Target, ribonuclease VapC from an unclassified Candidatus Micrarchaeota: MDYVDANIIIYAFLDEGAKSEACKRLLTDADLVTSSLSLDEVAYKLFKKVSPAFASTALKILLSSPRLAIVPFQHEHFSVFTELVESGIYPRDAVHAATALKSNCKFIYSEDGDFDRLSIPRKTPW
Starting binder, a minibinder of 90 residues: MFDPDLILEGAARDLPPAAVAALRELAEAHEQGEDPEILARYLQAALDALDEYMEETRGRFRSEEDFEEERERLRLKIRIVLRHFGIPAA

Modelled complex:
């Protein structure tokens, strides 16, 4: 399974072109993991950019997907999270990183090069 | 996963009813393989309905900047709908 960050999900809902199509295809076809924090980030962006109703619709779509595992941040993540923060990773990124590591993800789908500091390789769907 | 009917329902909640009706006609015409000129007429009808709504509500805005920001936000909703139905935007 692979980890997907919030920006990949946002591209699938908002953007146009080959990048957005690749993100939609990834979310439709792959078995993915994300953090509950990603849903907050997606909802915030769509709420501001489009509307509360559209943000709610997007959340319902994501929550109904059988191929997207949404992992709550729990006790089991905190030791890894604490180590990542100590190493200098921003806490928000450390939530995503700890979730990916504890879920045994092979890749992180993200445009954010800050994830390149992790042992998990980063790639984009495009 | 990206059901275009759900997307339309979510994006269209605060669009004018005439714009929503035109977008549904556009989506149906596109599915039937209608000529691009016909699709352009339905799209223009949706945009005209939006423009009429914006002019009817102009008095609610404190500035031209606020008016244009709302107009662009509603136009974004139309683009999102077209995108998820697979209709090329002009």
């Amino acid at each position: 399974m692979d980890y997907v960050d919030a920006n990949i999900i946002i591209y699938a809902f908002l953007d146009e072109g080959a990048k957005s199509e690749a993100c939609k295809r990834l979310l439709t076809d792959a078995d993915l993991v994300t953090s509950s924090l990603s849903l907050d980030e997606v909802a915030y962006k769509l709420f501001k950019k489009v509307s509360p109703a559209f943000a709610s619709t997007a959340l319902k779509i994501l929550l109904s997907s059988p191929r997207l595992a949404i992992v709550p941040f729990q006790h089991e993540h905190f030791s890894v999270f604490t180590e990542l923060v100590e190493s200098g990773i921003y806490p928000r990124d450390a939530v995503h990183a700890a979730t990916a590591l504890k879920s045994n993800c092979k890749f992180i789908y993200s445009e954010d090069g800050d994830f390149d500091r992790l042992s998990i390789p980063r790639k984009t769907p495009w | 996963m990206f059901d275009p009917d759900l997307i339309l329902e979510g994006a269209a909640r605060d669009l004018p009813p005439a714009a929503v009706a035109a977008l549904r006609e556009l989506a149906e015409a596109h599915e039937q393989g209608e000529d691009p000129e016909i699709l352009a007429r339905y799209l223009q009808a949706a945009l005209d309905a939006l423009d009429e709504y914006m002019e009817e509500t102009r008095g609610r805005f404190r500035s031209e900047e606020d008016f244009e920001e709302e107009r662009e936000r509603l136009r974004l909703k139309i683009r999102i709908v077209l995108r998820h139905f697979g209709i090329p935007a002009a």
The complexes were modelled and the binding outcomes predicted from those models; neither was measured.

The first mutant carried two substitutions in the starting design, F2L and R83F, and its predicted affinity diminished versus that design. Binder Phe2, in the N-terminal loop, had rested against target Ala12, Phe13, Lys24 and Leu27. Binder Arg83, on helix 4, had hydrogen-bonded to the backbone of target Asp15 and to Ser20, and had paired its charge with Glu21. The model gave no dependable placement for either new side chain. Phe83 could not have replaced the charge pairing, a likely part of the loss, but the two substitutions were not separated. The starting design remained the working design.

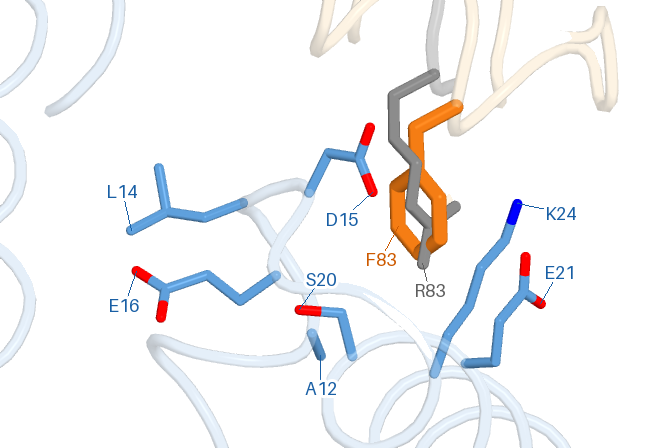
R83F, with the old side chain in gray, the new one in orange and target residues including Asp15, Ser20, Glu21 and Lys24 in blue. Only one of the repeated predictions is pictured each time, with dashes for its possible hydrogen bonds; the text follows the consensus of the predictions, so the two can differ.

Relative to the working design, L6A made the predicted interaction with the target much weaker. Leu6 lies on helix 1 of the binder, where it made only slight contact with target Thr57 and Ile61. The position of Ala6 could not be modelled with confidence. The small alanine side chain probably left part of this spot unfilled, although such light contacts do not fully account for so large a loss. Leu6 was kept.

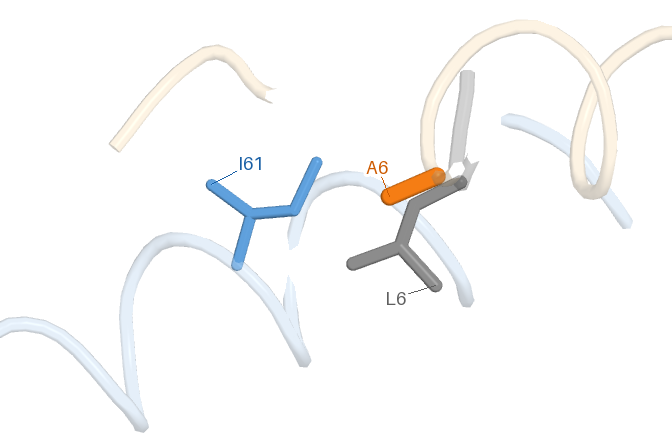
L6A, shown beside target Ile61.

R73A weakened predicted binding. Arg73, on helix 4 of the binder, had used its side chain to hydrogen-bond to the backbone of target Val50. No reliable pose was obtained for Ala73. Alanine has no side-chain group able to make such a bond, which probably explains the decline. Arg73 stayed in the working design.

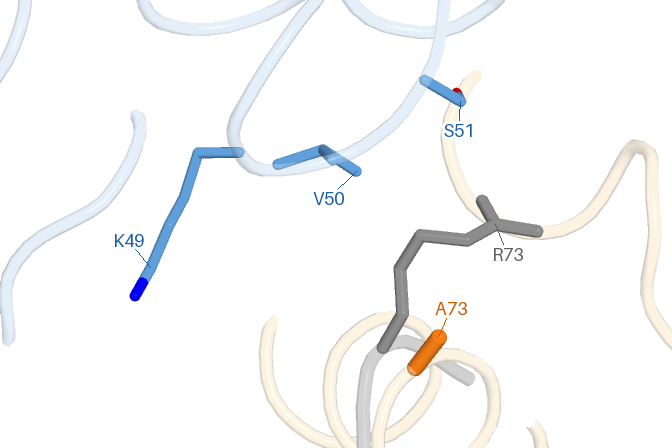
R73A, shown with target Lys49, Val50 and Ser51.

Computationally, the binder carrying M1L bound favorably compared with the working design. Residue 1 sits in the binder's N-terminal loop. Met1 had lain against target Leu27, Ile61, Leu62 and Ser65, and Leu1 kept all of these contacts except the one with Leu62. Leucine is as greasy as the patch formed by Leu27 and Ile61, so it plausibly suited the site, though the contact list alone does not show why it surpassed methionine. M1L was carried forward.

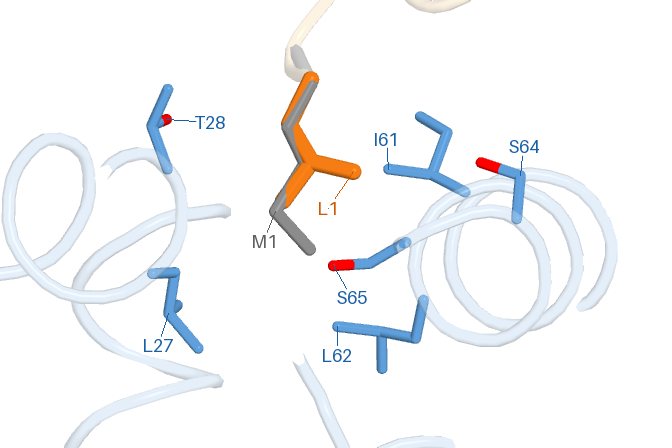
M1L, shown with target residues including Leu27, Ile61, Leu62 and Ser65.

The next mutant returned to helix 1 of the binder with L6F, and its predicted affinity diminished greatly versus the working design. Leu6 now brushed only target Thr57. Phe6 had no trustworthy placement in the model. Since the smaller alanine had also failed here, phenylalanine may simply have been too bulky for a spot that suits a mid-sized side chain. Leu6 was retained again.

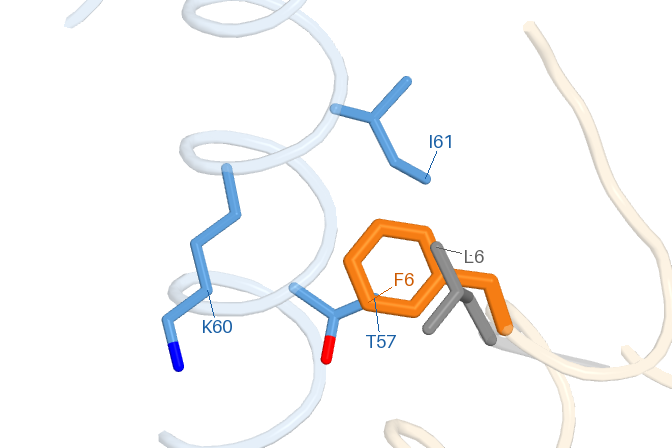
L6F, shown with target Thr57, Lys60 and Ile61.

Relative to the working design, H84F made the predicted interaction with the target stronger. His84, near the end of helix 4 of the binder, had hydrogen-bonded to the backbone of target Phe13 and to Lys24, and had also lain against Lys24. Phe84 gave up those hydrogen bonds and instead packed against both Phe13 and Lys24. Nearby, binder Arg83 gained a hydrogen bond to the backbone of Phe13, while binder Ile80 lost its contact with target Leu14. Aromatic contact with Phe13 probably more than repaid the lost polar contacts. H84F joined the working design.

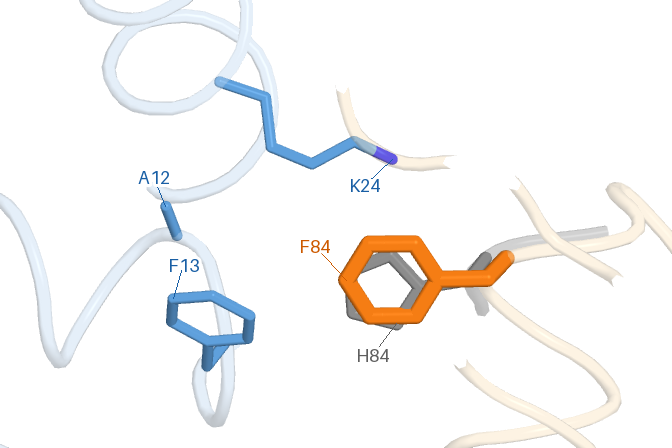
H84F, shown with target Ala12, Phe13 and Lys24.

The L1V, F84Y double mutant weakened predicted binding severely. Leu1 had covered target Leu27, Ile61 and Ser65 from the binder's N-terminal loop, and Phe84 had packed against Phe13 and Lys24 from helix 4. Neither Val1 nor Tyr84 settled into a confident position. Valine is smaller than leucine, and tyrosine adds a polar hydroxyl to an aromatic ring; either change could have hurt, and the pair does not show which did. Leu1 and Phe84 were kept.

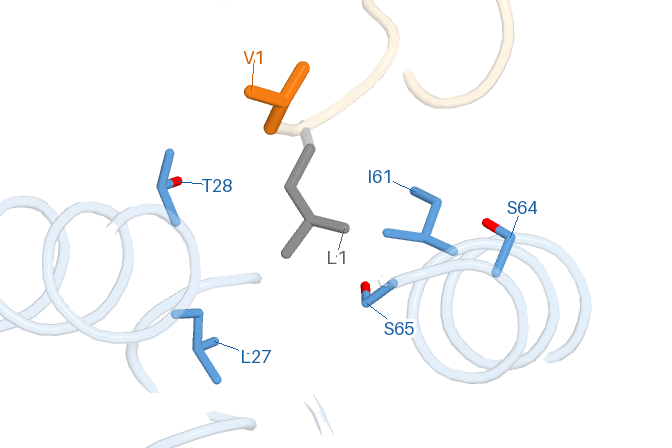
L1V, shown with target residues including Leu27, Ile61 and Ser65.

Computationally, the binder carrying A11E bound very unfavorably compared with the working design. Ala11, on helix 1 of the binder, had packed against target Phe54. No secure pose emerged for Glu11. A larger, negatively charged side chain is a poor match for the greasy ring of Phe54, which is the likely reason for the loss. Ala11 remained.

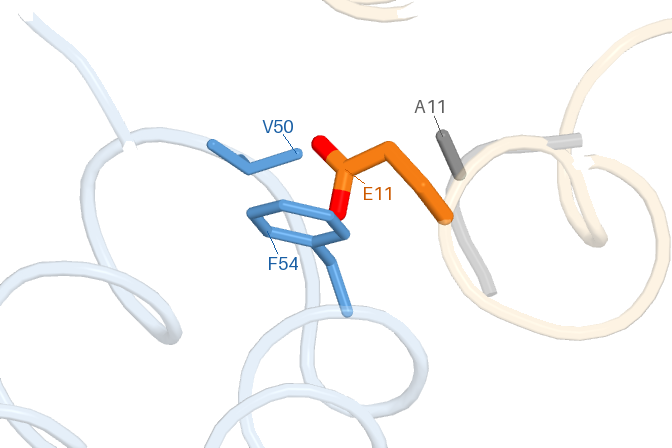
A11E, laid onto the earlier design's pose beside target Val50 and Phe54.

The following mutant combined K77A and L82R, both on helix 4 of the binder, and its predicted affinity improved over the working design. Lys77 had packed against target Val50, which Ala77 only grazed. Leu82 had made no steady contact with the target, whereas Arg82 formed a salt bridge with Glu16. Binder Arg79 also came to rest against Glu16. The new pairing of opposite charges probably contributed, but the two substitutions were not tested apart. Both entered the working design.

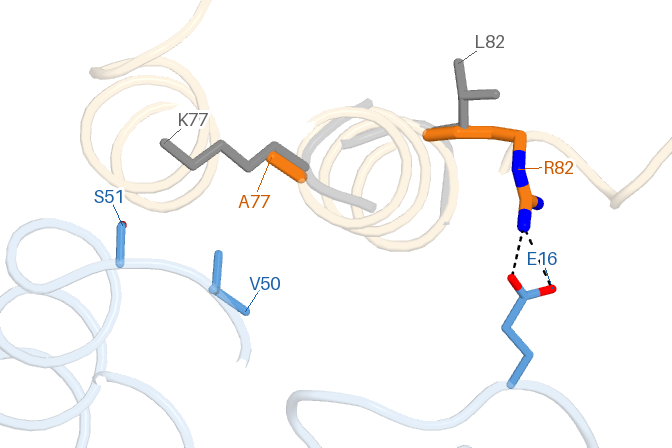
K77A and L82R, shown with target Glu16, Val50 and Ser51.

Relative to the working design, the pair L76Y and R83L made the predicted interaction with the target much weaker. On helix 4 of the binder, Leu76 had packed against target Lys49 and Val50. Tyr76 kept both contacts, added one with Leu14 and hydrogen-bonded to that residue's backbone. Arg83 had by then held the backbone of Ala12, Phe13 and Asp15 as well as Ser20 and Glu21; Leu83 kept only packing against Glu16. Losing that polar network probably outweighed the contacts gained by Tyr76, although the pair leaves each share unsettled. Leu76 and Arg83 were kept.

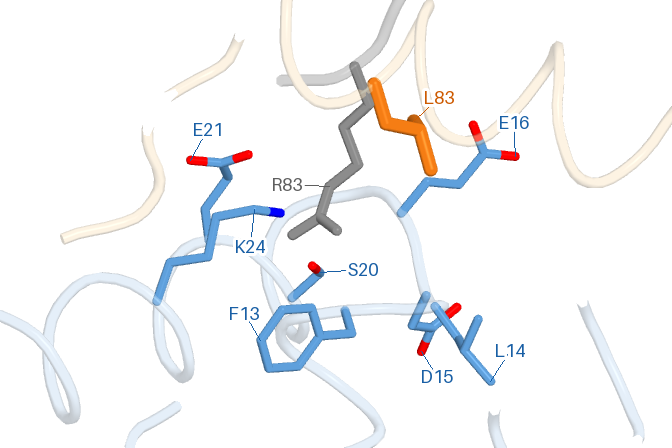
R83L, shown with target residues including Phe13, Asp15, Glu16, Ser20 and Glu21.

Together, F2I and R73I weakened predicted binding severely. Phe2 had filled a place in the binder's loop against target Ala12, Phe13, Lys24 and Leu27, while Arg73 on helix 4 had packed against Val50 and hydrogen-bonded to its backbone. Neither isoleucine could be placed dependably. Isoleucine offers no aromatic ring at position 2 and no side-chain hydrogen bond at position 73, so both changes may have contributed. Phe2 and Arg73 were retained.

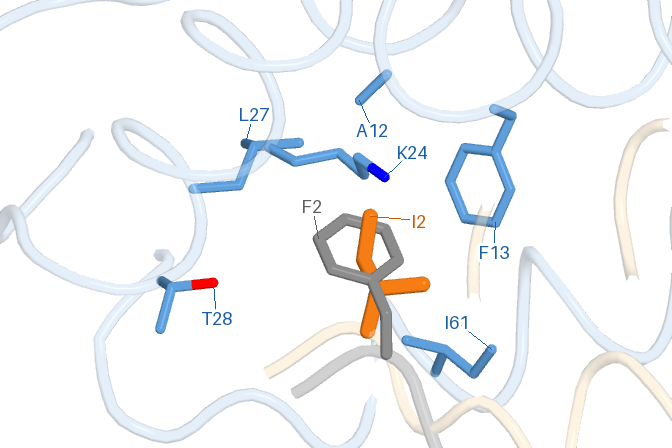
F2I, shown with target residues including Ala12, Phe13, Lys24 and Leu27.

Computationally, the binder carrying F2V and I80V bound very unfavorably compared with the working design. Phe2 had the same four target neighbors as before, and Ile80, on helix 4 of the binder, packed against target Val50 and Phe54. The model was unsure of both valines. Each is smaller than the residue it replaced, so greasy contact was probably reduced at one or both positions. The mutant could not tell them apart, and neither substitution was adopted.

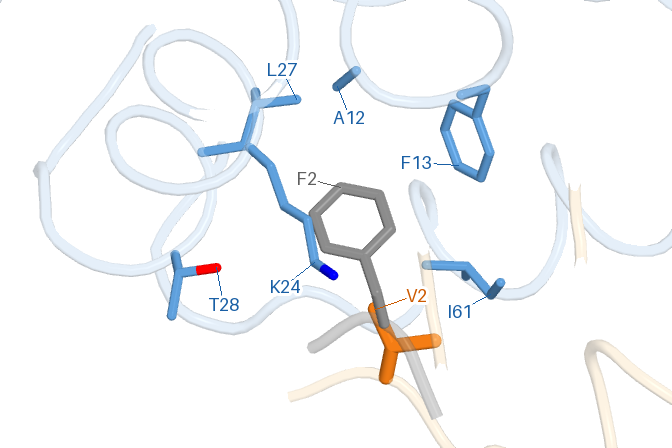
F2V, shown with target residues including Ala12, Phe13, Lys24 and Leu27.

R73F was tested alone, and its predicted affinity diminished greatly versus the working design. Phe73 lay against target Lys49 and Val50 but lost the hydrogen bond that Arg73 had made to the backbone of Val50. Elsewhere on helix 4, binder Leu76 lost its contact with Val50, and binder Arg79 lost both its packing and its salt bridge with Glu16. The added greasy contact evidently did not compensate in the prediction, probably because phenylalanine could not supply the polar one. Arg73 stayed.

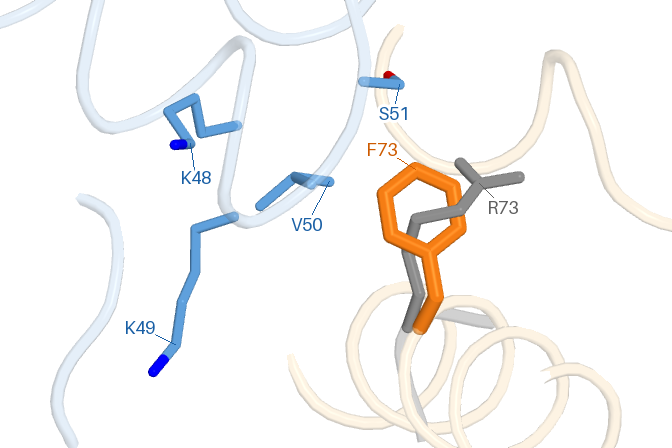
R73F, shown with target Lys48, Lys49, Val50 and Ser51.

Relative to the working design, the pair P36L and I38T made the predicted interaction with the target stronger. Both positions lie on helix 3 of the binder, and neither residue had steady contact with the target before or after the change. The interface therefore offers no explanation. An effect within the binder itself is possible, but the contacts cannot show it, nor can they divide the gain between the two. P36L and I38T were carried forward.

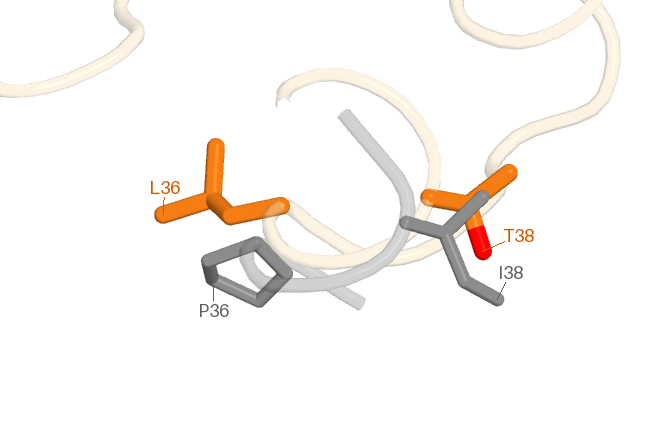
P36L and I38T on helix 3 of the binder, with no target residue close enough to be drawn.

The I80W, R83W double mutant weakened predicted binding severely. On helix 4 of the binder, Trp80 packed against target Phe13, Leu46, Phe54, Thr57 and Ala58, and hydrogen-bonded to the backbone of Phe13. Trp83 packed against Ala12, Phe13, Lys24 and Leu27, and hydrogen-bonded to Thr28 and to the backbone of Lys24. The whole pose shifted, however: binder Leu1 lost its contacts with Leu27, Ile61 and Ser65, and the polar contacts of Arg83 were gone. Two bulky tryptophans probably forced this rearrangement, though their separate effects are unknown. Ile80 and Arg83 were kept.

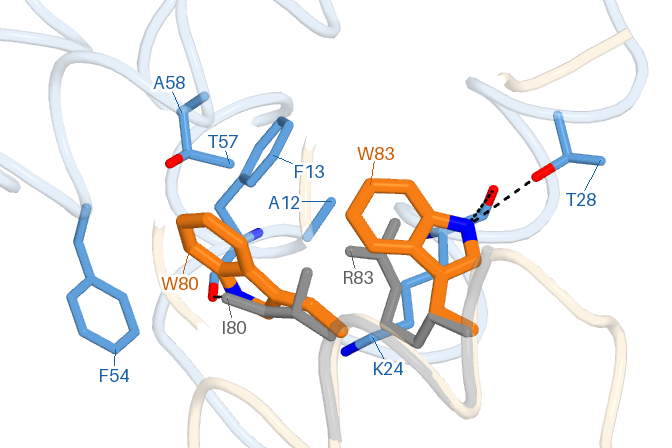
I80W and R83W, with the old binder laid onto the new pose, beside target residues including Phe13, Lys24, Phe54 and Thr57.

Computationally, the binder carrying L6E bound comparably to the working design. Leu6, on helix 1, had only grazed target Thr57, whereas Glu6 packed against Ile61. Binder Phe2 also gained contact with Ile61 but lost its contact with Ala12. These small exchanges may have roughly balanced. With no predicted gain, Leu6 was kept.

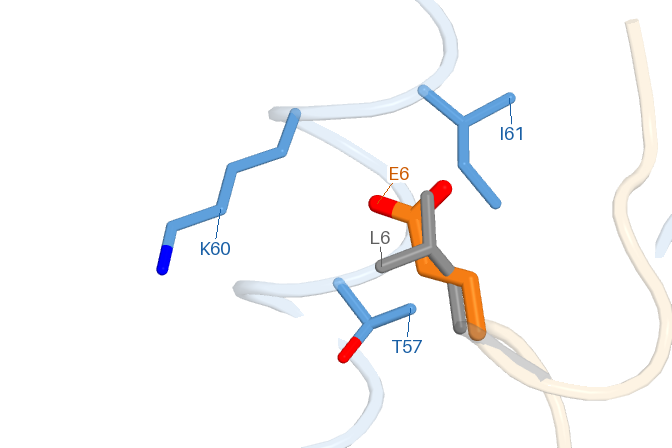
L6E, shown with target Thr57, Lys60 and Ile61.

The overall best was therefore the design carrying M1L, H84F, K77A, L82R, P36L and I38T, which was predicted to bind far better than the starting design.
Best design: LFDPDLILEGAARDLPPAAVAALRELAEAHEQGEDLETLARYLQAALDALDEYMEETRGRFRSEEDFEEERERLRLAIRIVRRFFGIPAA

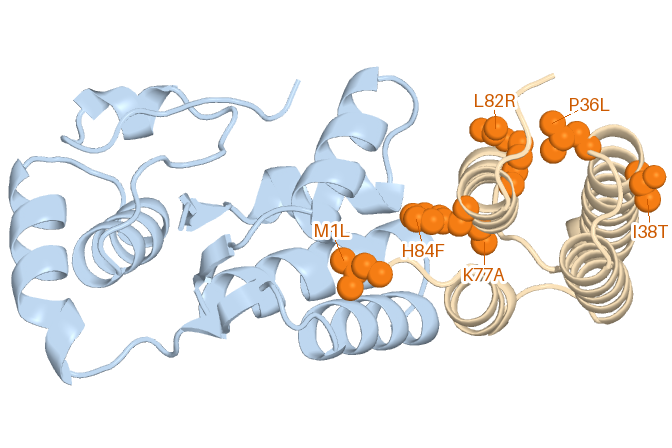
The whole complex, with the target in pale blue, the binder in pale orange and the side chains that differ from the start as orange spheres.

For this target, the predictions favor a binder whose N-terminal loop and helices 1 and 4 combine greasy packing with well-placed arginines. Position 1 favored leucine over methionine against target Leu27 and Ile61. Position 2 appears to want phenylalanine: leucine, isoleucine and valine all appeared in weaker mutants, though always beside another substitution. On helix 1, position 6 tolerated leucine or glutamate but neither alanine nor phenylalanine, and position 11 favored small alanine over glutamate beside target Phe54.

On helix 4, Arg73 is best kept for its bond to the backbone of Val50; alanine and phenylalanine each weakened predicted binding on their own. Arg83 likewise appears valuable for its polar contacts around target residues 12 to 20, although its replacements were tested only in pairs. Phenylalanine at position 84 suited target Phe13 better than histidine did, while tyrosine there remains unresolved. Isoleucine at position 80 is the cautious choice, and an arginine at position 82 can reach Glu16, with its separate benefit unproven. The main things to avoid are a charge facing Phe54, the loss of arginines that hold the target's backbone, and bulky replacements on helix 4 that may shift the whole pose.